The starting design was an 86-residue minibinder against a NUDIX domain-containing protein from a Candidatus Saccharibacteria bacterium.

Target sequence: MPHIHDLYDFTVSAFILHPTEPRICLHLHKKLNSWLQPGGHIELNEDPQEALERELQEETGLSKTDFEFVTNPEQPRPRDTKTITLPMHLDVHSFDETHKHIDFTYLIRAKTAELKPQDGESTEISWFDIKEIRRLHKEGIVYRNILDICEWIFKNIDKL

Starting design: SDAEEDLREVRRMAEDFFAEAEEIDRNDLVDDDELFGAFVADAMAILALIRYIFDTYRLTRRQYRFAEEIRDRVDRVMYFFYWELN

Structure prediction before any mutation:
Amino acid sequence: MPHIHDLYDFTVSAFILHPTEPRICLHLHKKLNSWLQPGGHIELNEDPQEALERELQEETGLSKTDFEFVTNPEQPRPRDTKTITLPMHLDVHSFDETHKHIDFTYLIRAKTAELKPQDGESTEISWFDIKEIRRLHKEGIVYRNILDICEWIFKNIDKL
Amino acid sequence: SDAEEDLREVRRMAEDFFAEAEEIDRNDLVDDDELFGAFVADAMAILALIRYIFDTYRLTRRQYRFAEEIRDRVDRVMYFFYWELN
């Protein structure tokens, strides 16, 4: 029998830096009335990097040649395995004990500022600097954890 | 009303909201836009009252942290349900 996770789901997130300006891409989830990073669930037939590439294409129009990983530390490359890019951050979110999400959080830099979400995806998508993200959080339309990650990124951008 | 009265109202609203979040069937949210809309509206009402309190009163550090902690917990719940629906 294949291994099936009962409690945990796996997700990917993309924090996307603008090619030339200190801005991050967020898109509006209309039903939640909140701006979030692109991302989604890892499907049963995908690894985390494949899910990231699919979600970026769907939600932003960025192909795998339209971005580069900001954090890409040297890794071992064992024979007979596929080594994938390490995320910038991993966390677990839940509000109760019955269901939890493990998010593979990637930091990338886009090579183009042009964003073309696919049909059916949110068309409200834009680039935000940290001052705008702080304001949106005060307005209740950017969640605390997203603000915290963006704050960390911009505080550390010169070291990355 | 004063800051303590409004903070007690935030507390009551938040306790009701967290209880609702624990009882709600995630599968019902996926298929029921009206139920999901009501759930989001409850969260936004709490956040709006917190914003009103921050704009209206000079809070002590303890009062400010109390309201901020509730805001952060509401955000955590809503972010969890974002993944459930995405």

All structures and binding effects described here were model predictions, and experiments might show otherwise.

The binder's third helix supplied most of the interface. Its Tyr79, Phe80, Tyr82 and Trp83 lay against a histidine-rich surface, while its Glu68, Asp72 and Asp75 gathered around target Arg144. The second helix reached from target Lys31 and Leu32 to Glu139 and Gly140, and the first touched target Phe95 and His99. Each variant was made from, and compared with, the incumbent, the best design up to that point.

## Variant 1: R26Y and Y79V

Together, R26Y and Y79V were predicted to be severely damaging. Binder Arg26 had rested on target His99, while binder Tyr79 had sat among target Leu36, His93, Tyr143, Asn145 and Ile146 and hydrogen-bonded to Gln37. The variant could not be placed reliably, so its contacts were unknown. Valine was probably too small to replace the ring, but neither mutation was tested alone.

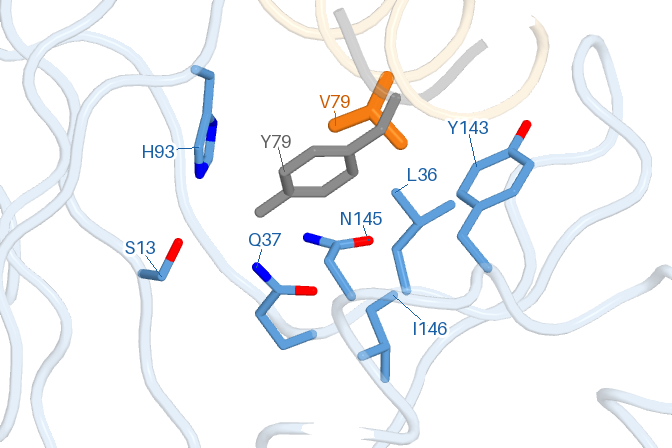
Y79V is shown with the old side chain gray, the new one orange and target residues blue, including Leu36, Gln37, His93 and Tyr143. The close-ups each come from a single predicted structure, whose polar contacts are dashed; some don't hold up in repeat predictions, and the text doesn't count them.

## Variant 2: M44R

M44R ranked lower than the incumbent. In the second helix, arginine touched target Asn33 as methionine had, but binder Val40 left target Leu32 and binder Arg51 left target Glu139. The charged side chain may have unsettled this helix, at a cost that new contacts elsewhere did not repay.

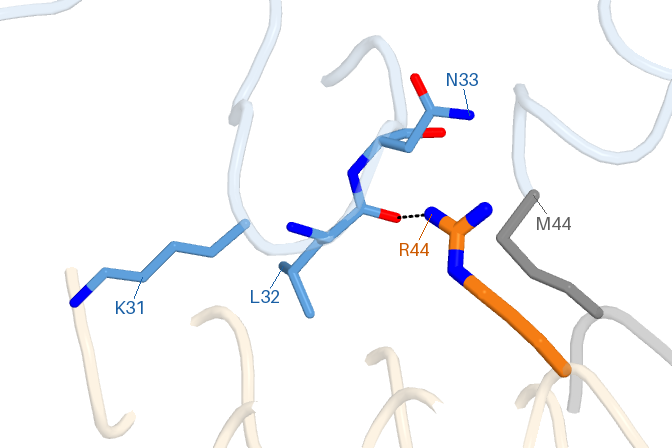
M44R is shown with target Lys31, Leu32 and Asn33.

## Variant 3: R26L and E84L

With R26L and E84L, the modelled interaction became much weaker. Binder Glu84 had hydrogen-bonded to target His99 and His101, whereas Leu84 only grazed His101. Binder Leu26 likewise kept little of arginine's contact with target His99. These histidines may favor polar partners at those positions, although the loss could not be divided between the mutations.

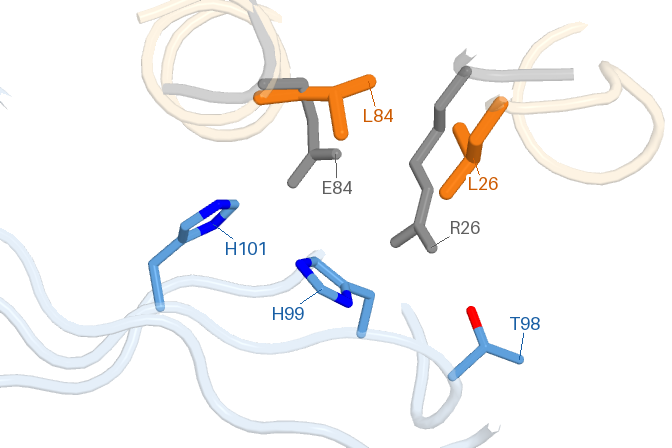
E84L and R26L appear with target Thr98, His99 and His101.

## Variant 4: R51K

R51K was predicted to be tolerated, but offered no clear gain and was not kept. Lysine lay against target Glu139 as arginine had, consistent with either long, positive side chain suiting this acidic neighbor of the second helix.

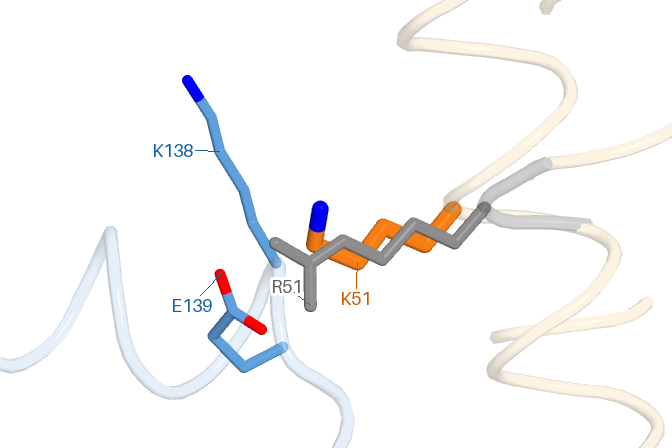
R51K is shown beside target Lys138 and Glu139.

## Variant 5: F81I

Predicted affinity was lower with F81I. Isoleucine still reached target Phe95 from the third helix, but binder Glu22 lost its contact with that ring. A branched side chain probably matched the aromatic surface less well than phenylalanine did.

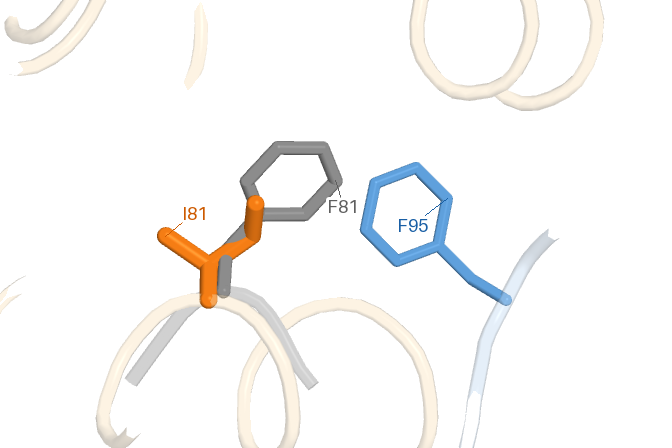
F81I is drawn with target Phe95.

## Variant 6: R51Y

R51Y scored far below the incumbent. Tyrosine gave up arginine's contact with target Glu139, instead meeting target Lys138 and hydrogen-bonding to the backbone of His137. Since lysine had been tolerated, the loss of a flexible, positive partner for the target glutamate was a plausible cause.

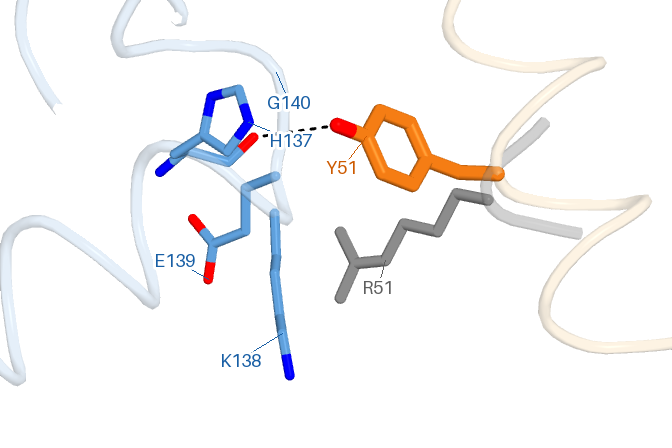
R51Y appears with target His137, Lys138, Glu139 and Gly140.

## Variant 7: R26F

The modelled interaction weakened with R26F. Arginine had linked the first helix to target His99, whereas phenylalanine found no lasting partner, and binder Met44 also lost target Asn33. The rigid ring apparently could not reproduce arginine's reach.

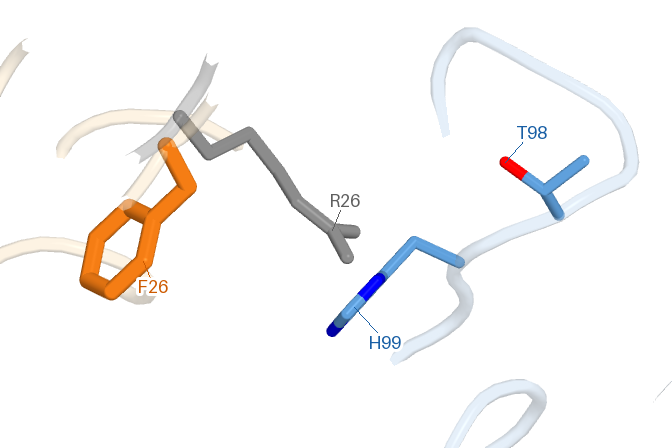
R26F is shown with target Thr98 and His99.

## Variant 8: L47N

L47N ranked about level with the starting design, which remained the incumbent. Asparagine sat against target Gly140 just as leucine had, suggesting that this second-helix position did not require a hydrophobic side chain.

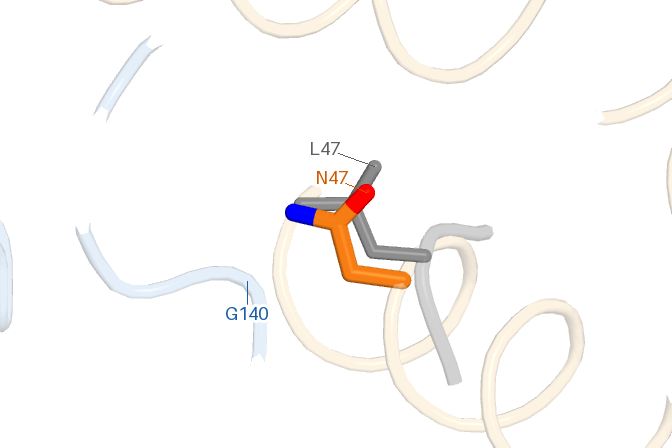
L47N is drawn with target Gly140.

## Variant 9: D25Y

D25Y was predicted to be advantageous and was carried forward. Aspartate had made no stable contact from the first helix, but tyrosine lay against target Phe95 and His99, while binder Arg26 released His99. Farther away, binder Leu85 gained target His29 and Lys31, and binder Tyr82 hydrogen-bonded to the backbone of target Gln37. Placing a ring against aromatic target side chains probably turned an idle position into useful interface.

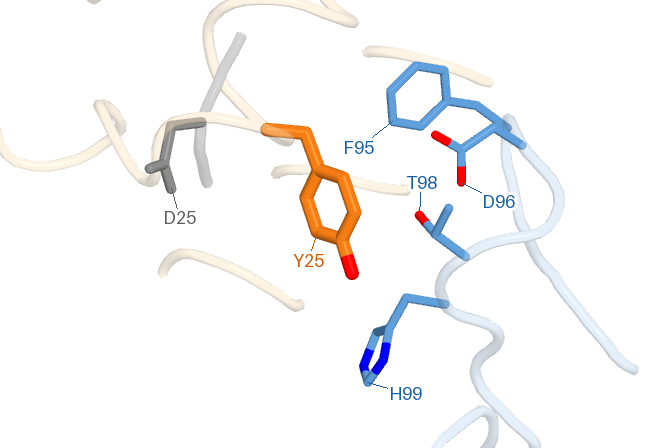
D25Y appears with target Phe95, Asp96, Thr98 and His99.

## Variant 10: A21W and D72Q

The combination of A21W and D72Q ranked far lower than the new incumbent. Binder Trp21 extended alanine's contact with target Phe95 to His99, but binder Tyr25 lost Phe95, suggesting competition for space. Binder Gln72 lost aspartate's packing and salt bridge with target Arg144, and the bridge from binder Glu68 disappeared too. Either mutation, or both, could have been responsible.

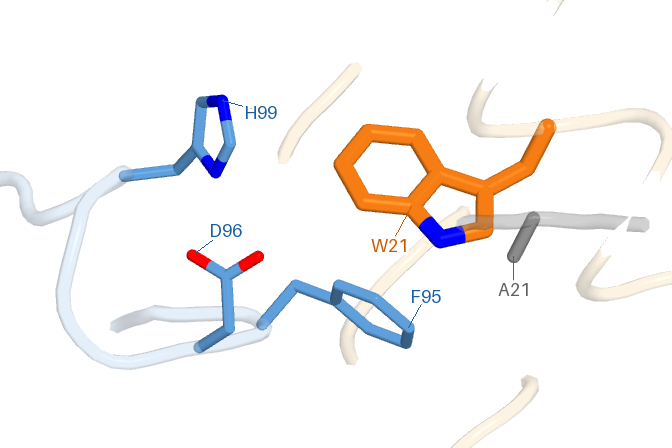
A21W is shown with target Phe95, Asp96 and His99.

## Variant 11: R71H

Predicted affinity was higher with R71H, which joined D25Y in the incumbent. In the third helix, arginine had held a positive charge close to target Arg144. The smaller, mostly neutral histidine instead touched target His137. Relief of repulsion was a likely explanation, possibly helped by the new contact.

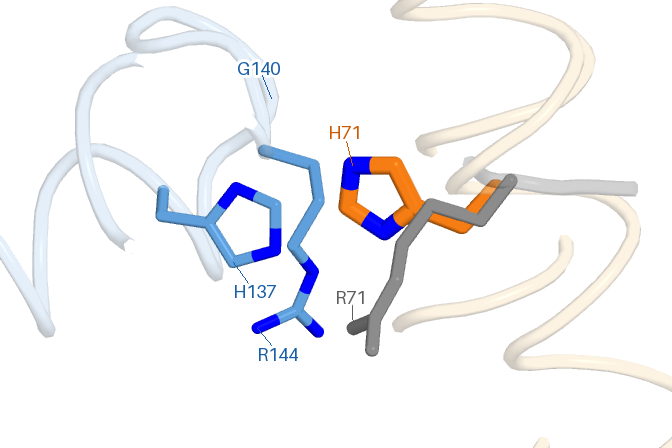
R71H is drawn with target His137, Gly140 and Arg144.

## Variant 12: R51Y

Repeated on the updated incumbent, R51Y was predicted to be damaging. Arginine had packed against target Glu139 and hydrogen-bonded to its backbone, whereas tyrosine met target Lys138. Binder His71 also lost target His137. Added contacts from binder Tyr82 and Trp83 apparently did not make up for these losses.

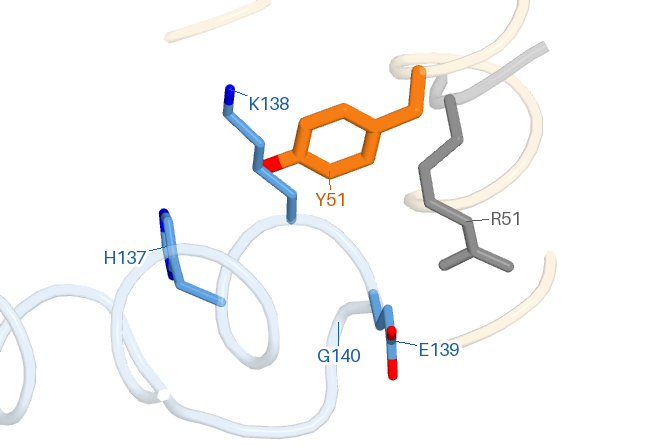
R51Y is shown alongside target His137, Lys138, Glu139 and Gly140.

## Variant 13: R76A

R76A left predicted affinity essentially unchanged and was not adopted. In the incumbent, this third-helix arginine had touched target His93 and formed a backbone hydrogen bond with it. Alanine made no persistent contact, so those interactions seemed to contribute little overall.

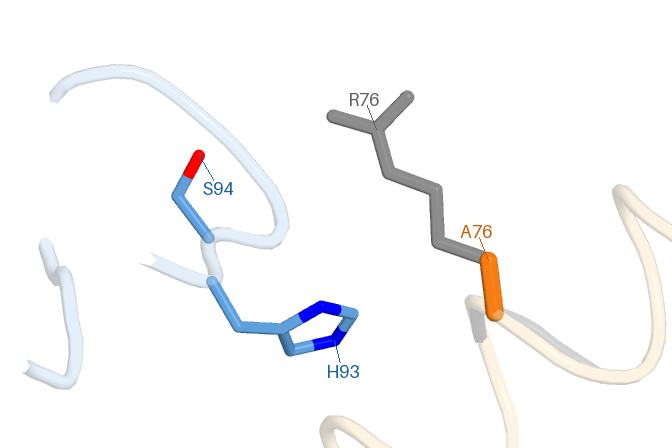
R76A appears with target His93 and Ser94.

## Variant 14: M78W

M78W was predicted to be highly damaging. Methionine had rested on target Tyr143 from the third helix, and with tryptophan no dependable binding arrangement emerged. The bulky indole may not have fitted where a flexible chain had, although there were no reliable contacts to confirm this.

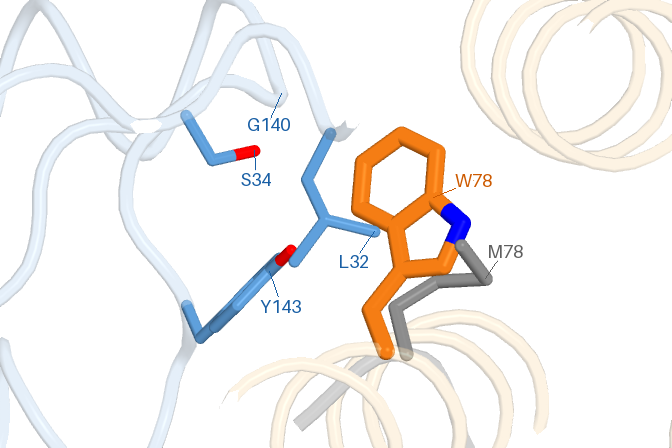
M78W is drawn with target Leu32, Ser34, Gly140 and Tyr143.

## Variant 15: D72Y

D72Y scored on a par with the incumbent, so aspartate stayed. Tyrosine gave up the salt bridge to target Arg144 but still lay against that residue. A ring stacked on arginine may have substituted for charge pairing, whereas the glutamine in variant 10 had preserved neither kind of contact.

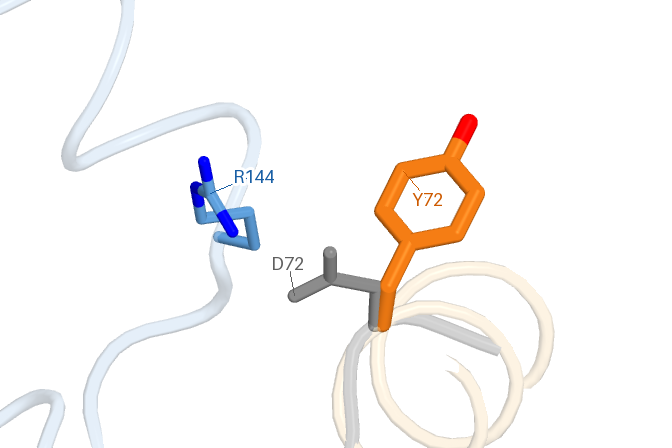
D72Y is shown beside target Arg144.

## Variant 16: E22R and L47K

The modelled interaction grew stronger with E22R and L47K, and both were carried forward. Binder Arg22 touched target Phe95 as glutamate had. Binder Lys47 kept leucine's contact with target Gly140 and added a hydrogen bond to its backbone, a role suited to lysine's terminal amine.

Nearby, binder Met44 gained target Gly140 and Ile141, and binder Arg51 bonded to the backbone of target Lys138. Binder Glu68 lost its salt bridge to target Arg144, binder His71 drew back from target His137, and binder Glu84 lost its hydrogen bond to target His99. Better seating of the second helix may have outweighed these losses, but neither mutation could be credited alone.

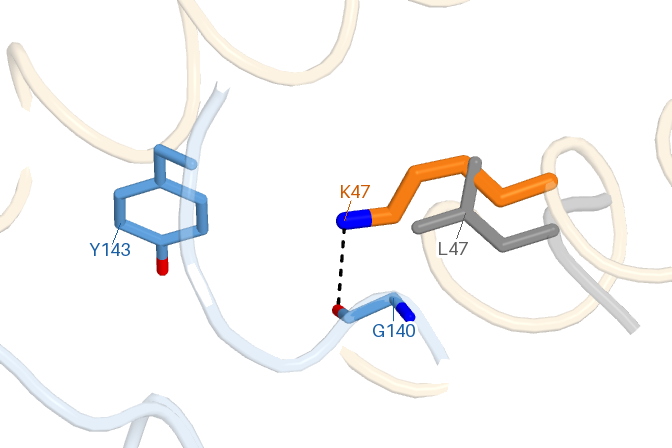
L47K appears with target Gly140 and Tyr143.

## Variant 17: H71L

H71L was predicted to be tolerated, without displacing the incumbent. Histidine by then only brushed target His137, and leucine had no consistent contact. This fitted the idea that the earlier gain at this position came mainly from removing arginine's charge.

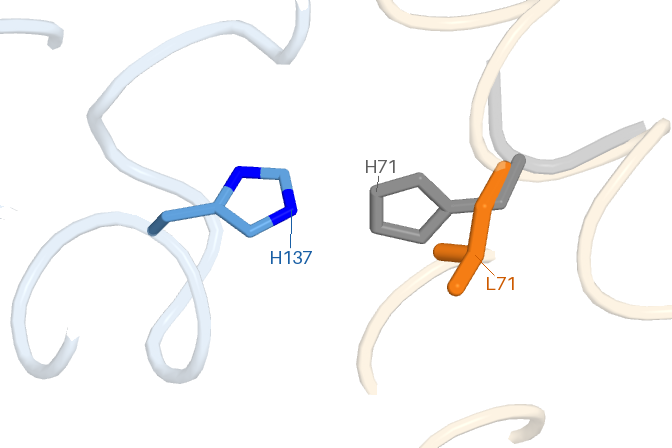
H71L is drawn with target His137.

## Variant 18: Y82F

Y82F ranked alongside the incumbent and was not retained. Phenylalanine preserved the packing against target His29, Leu32 and Leu36 but lost tyrosine's hydrogen bonds to target His27 and the Gln37 backbone. At this third-helix position, the ring appeared to matter more than its hydroxyl.

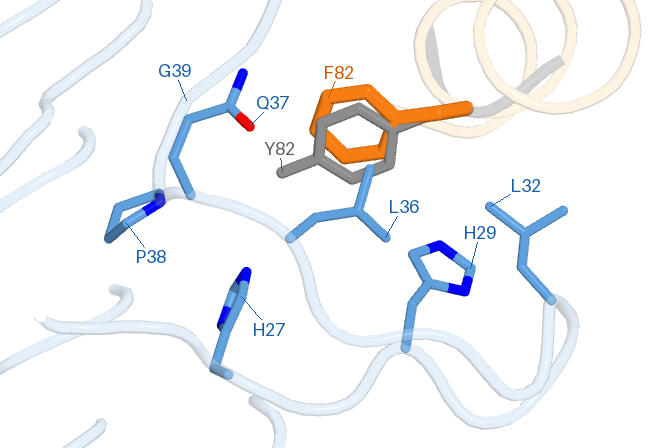
Y82F is shown with target residues including His27, His29, Leu32, Leu36 and Gln37.

## The resulting design

The best design carried E22R, D25Y, L47K and R71H. It ranked far higher than the starting design, and its interface was predicted with confidence.

Final sequence: SDAEEDLREVRRMAEDFFAEAREIYRNDLVDDDELFGAFVADAMAIKALIRYIFDTYRLTRRQYRFAEEIHDRVDRVMYFFYWELN

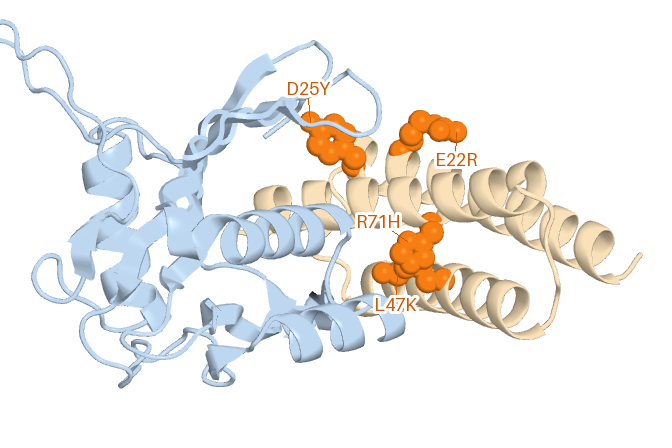
The whole final complex is shown with the target pale blue, the binder pale orange and the side chains that differ from the start as orange spheres.

The predictions favored an aromatic core on the binder's third helix. Tyr79 lay among target Leu36, His93 and Tyr143, Phe80 against target Phe95 and His101, Tyr82 against target His29 and Leu32, and Trp83 over target Gly39 and Gly40. The case for binder Phe80 and Trp83 rested on contacts alone, as neither was mutated. Around target Phe95, the preferred binder residues were phenylalanine over isoleucine at position 81 and tyrosine over aspartate at 25.

Beside this core, the predictions favored a long, positive side chain at binder position 51 near target Glu139, and binder Lys47 at the target Gly140 backbone, at least when paired with E22R. Near target Arg144, they favored an uncharged residue at binder position 71 and accepted aspartate or tyrosine at 72. The side chain of binder Arg76 and the hydroxyl of binder Tyr82 appeared dispensable.

The single mutations predicted to be worth avoiding were aromatic replacements at binder positions 26, 51 and 78, arginine at 44 and isoleucine at 81. Shrinking binder Tyr79, making Glu84 hydrophobic, enlarging Ala21 and placing glutamine at 72 were also disfavored, though each was seen only alongside another mutation.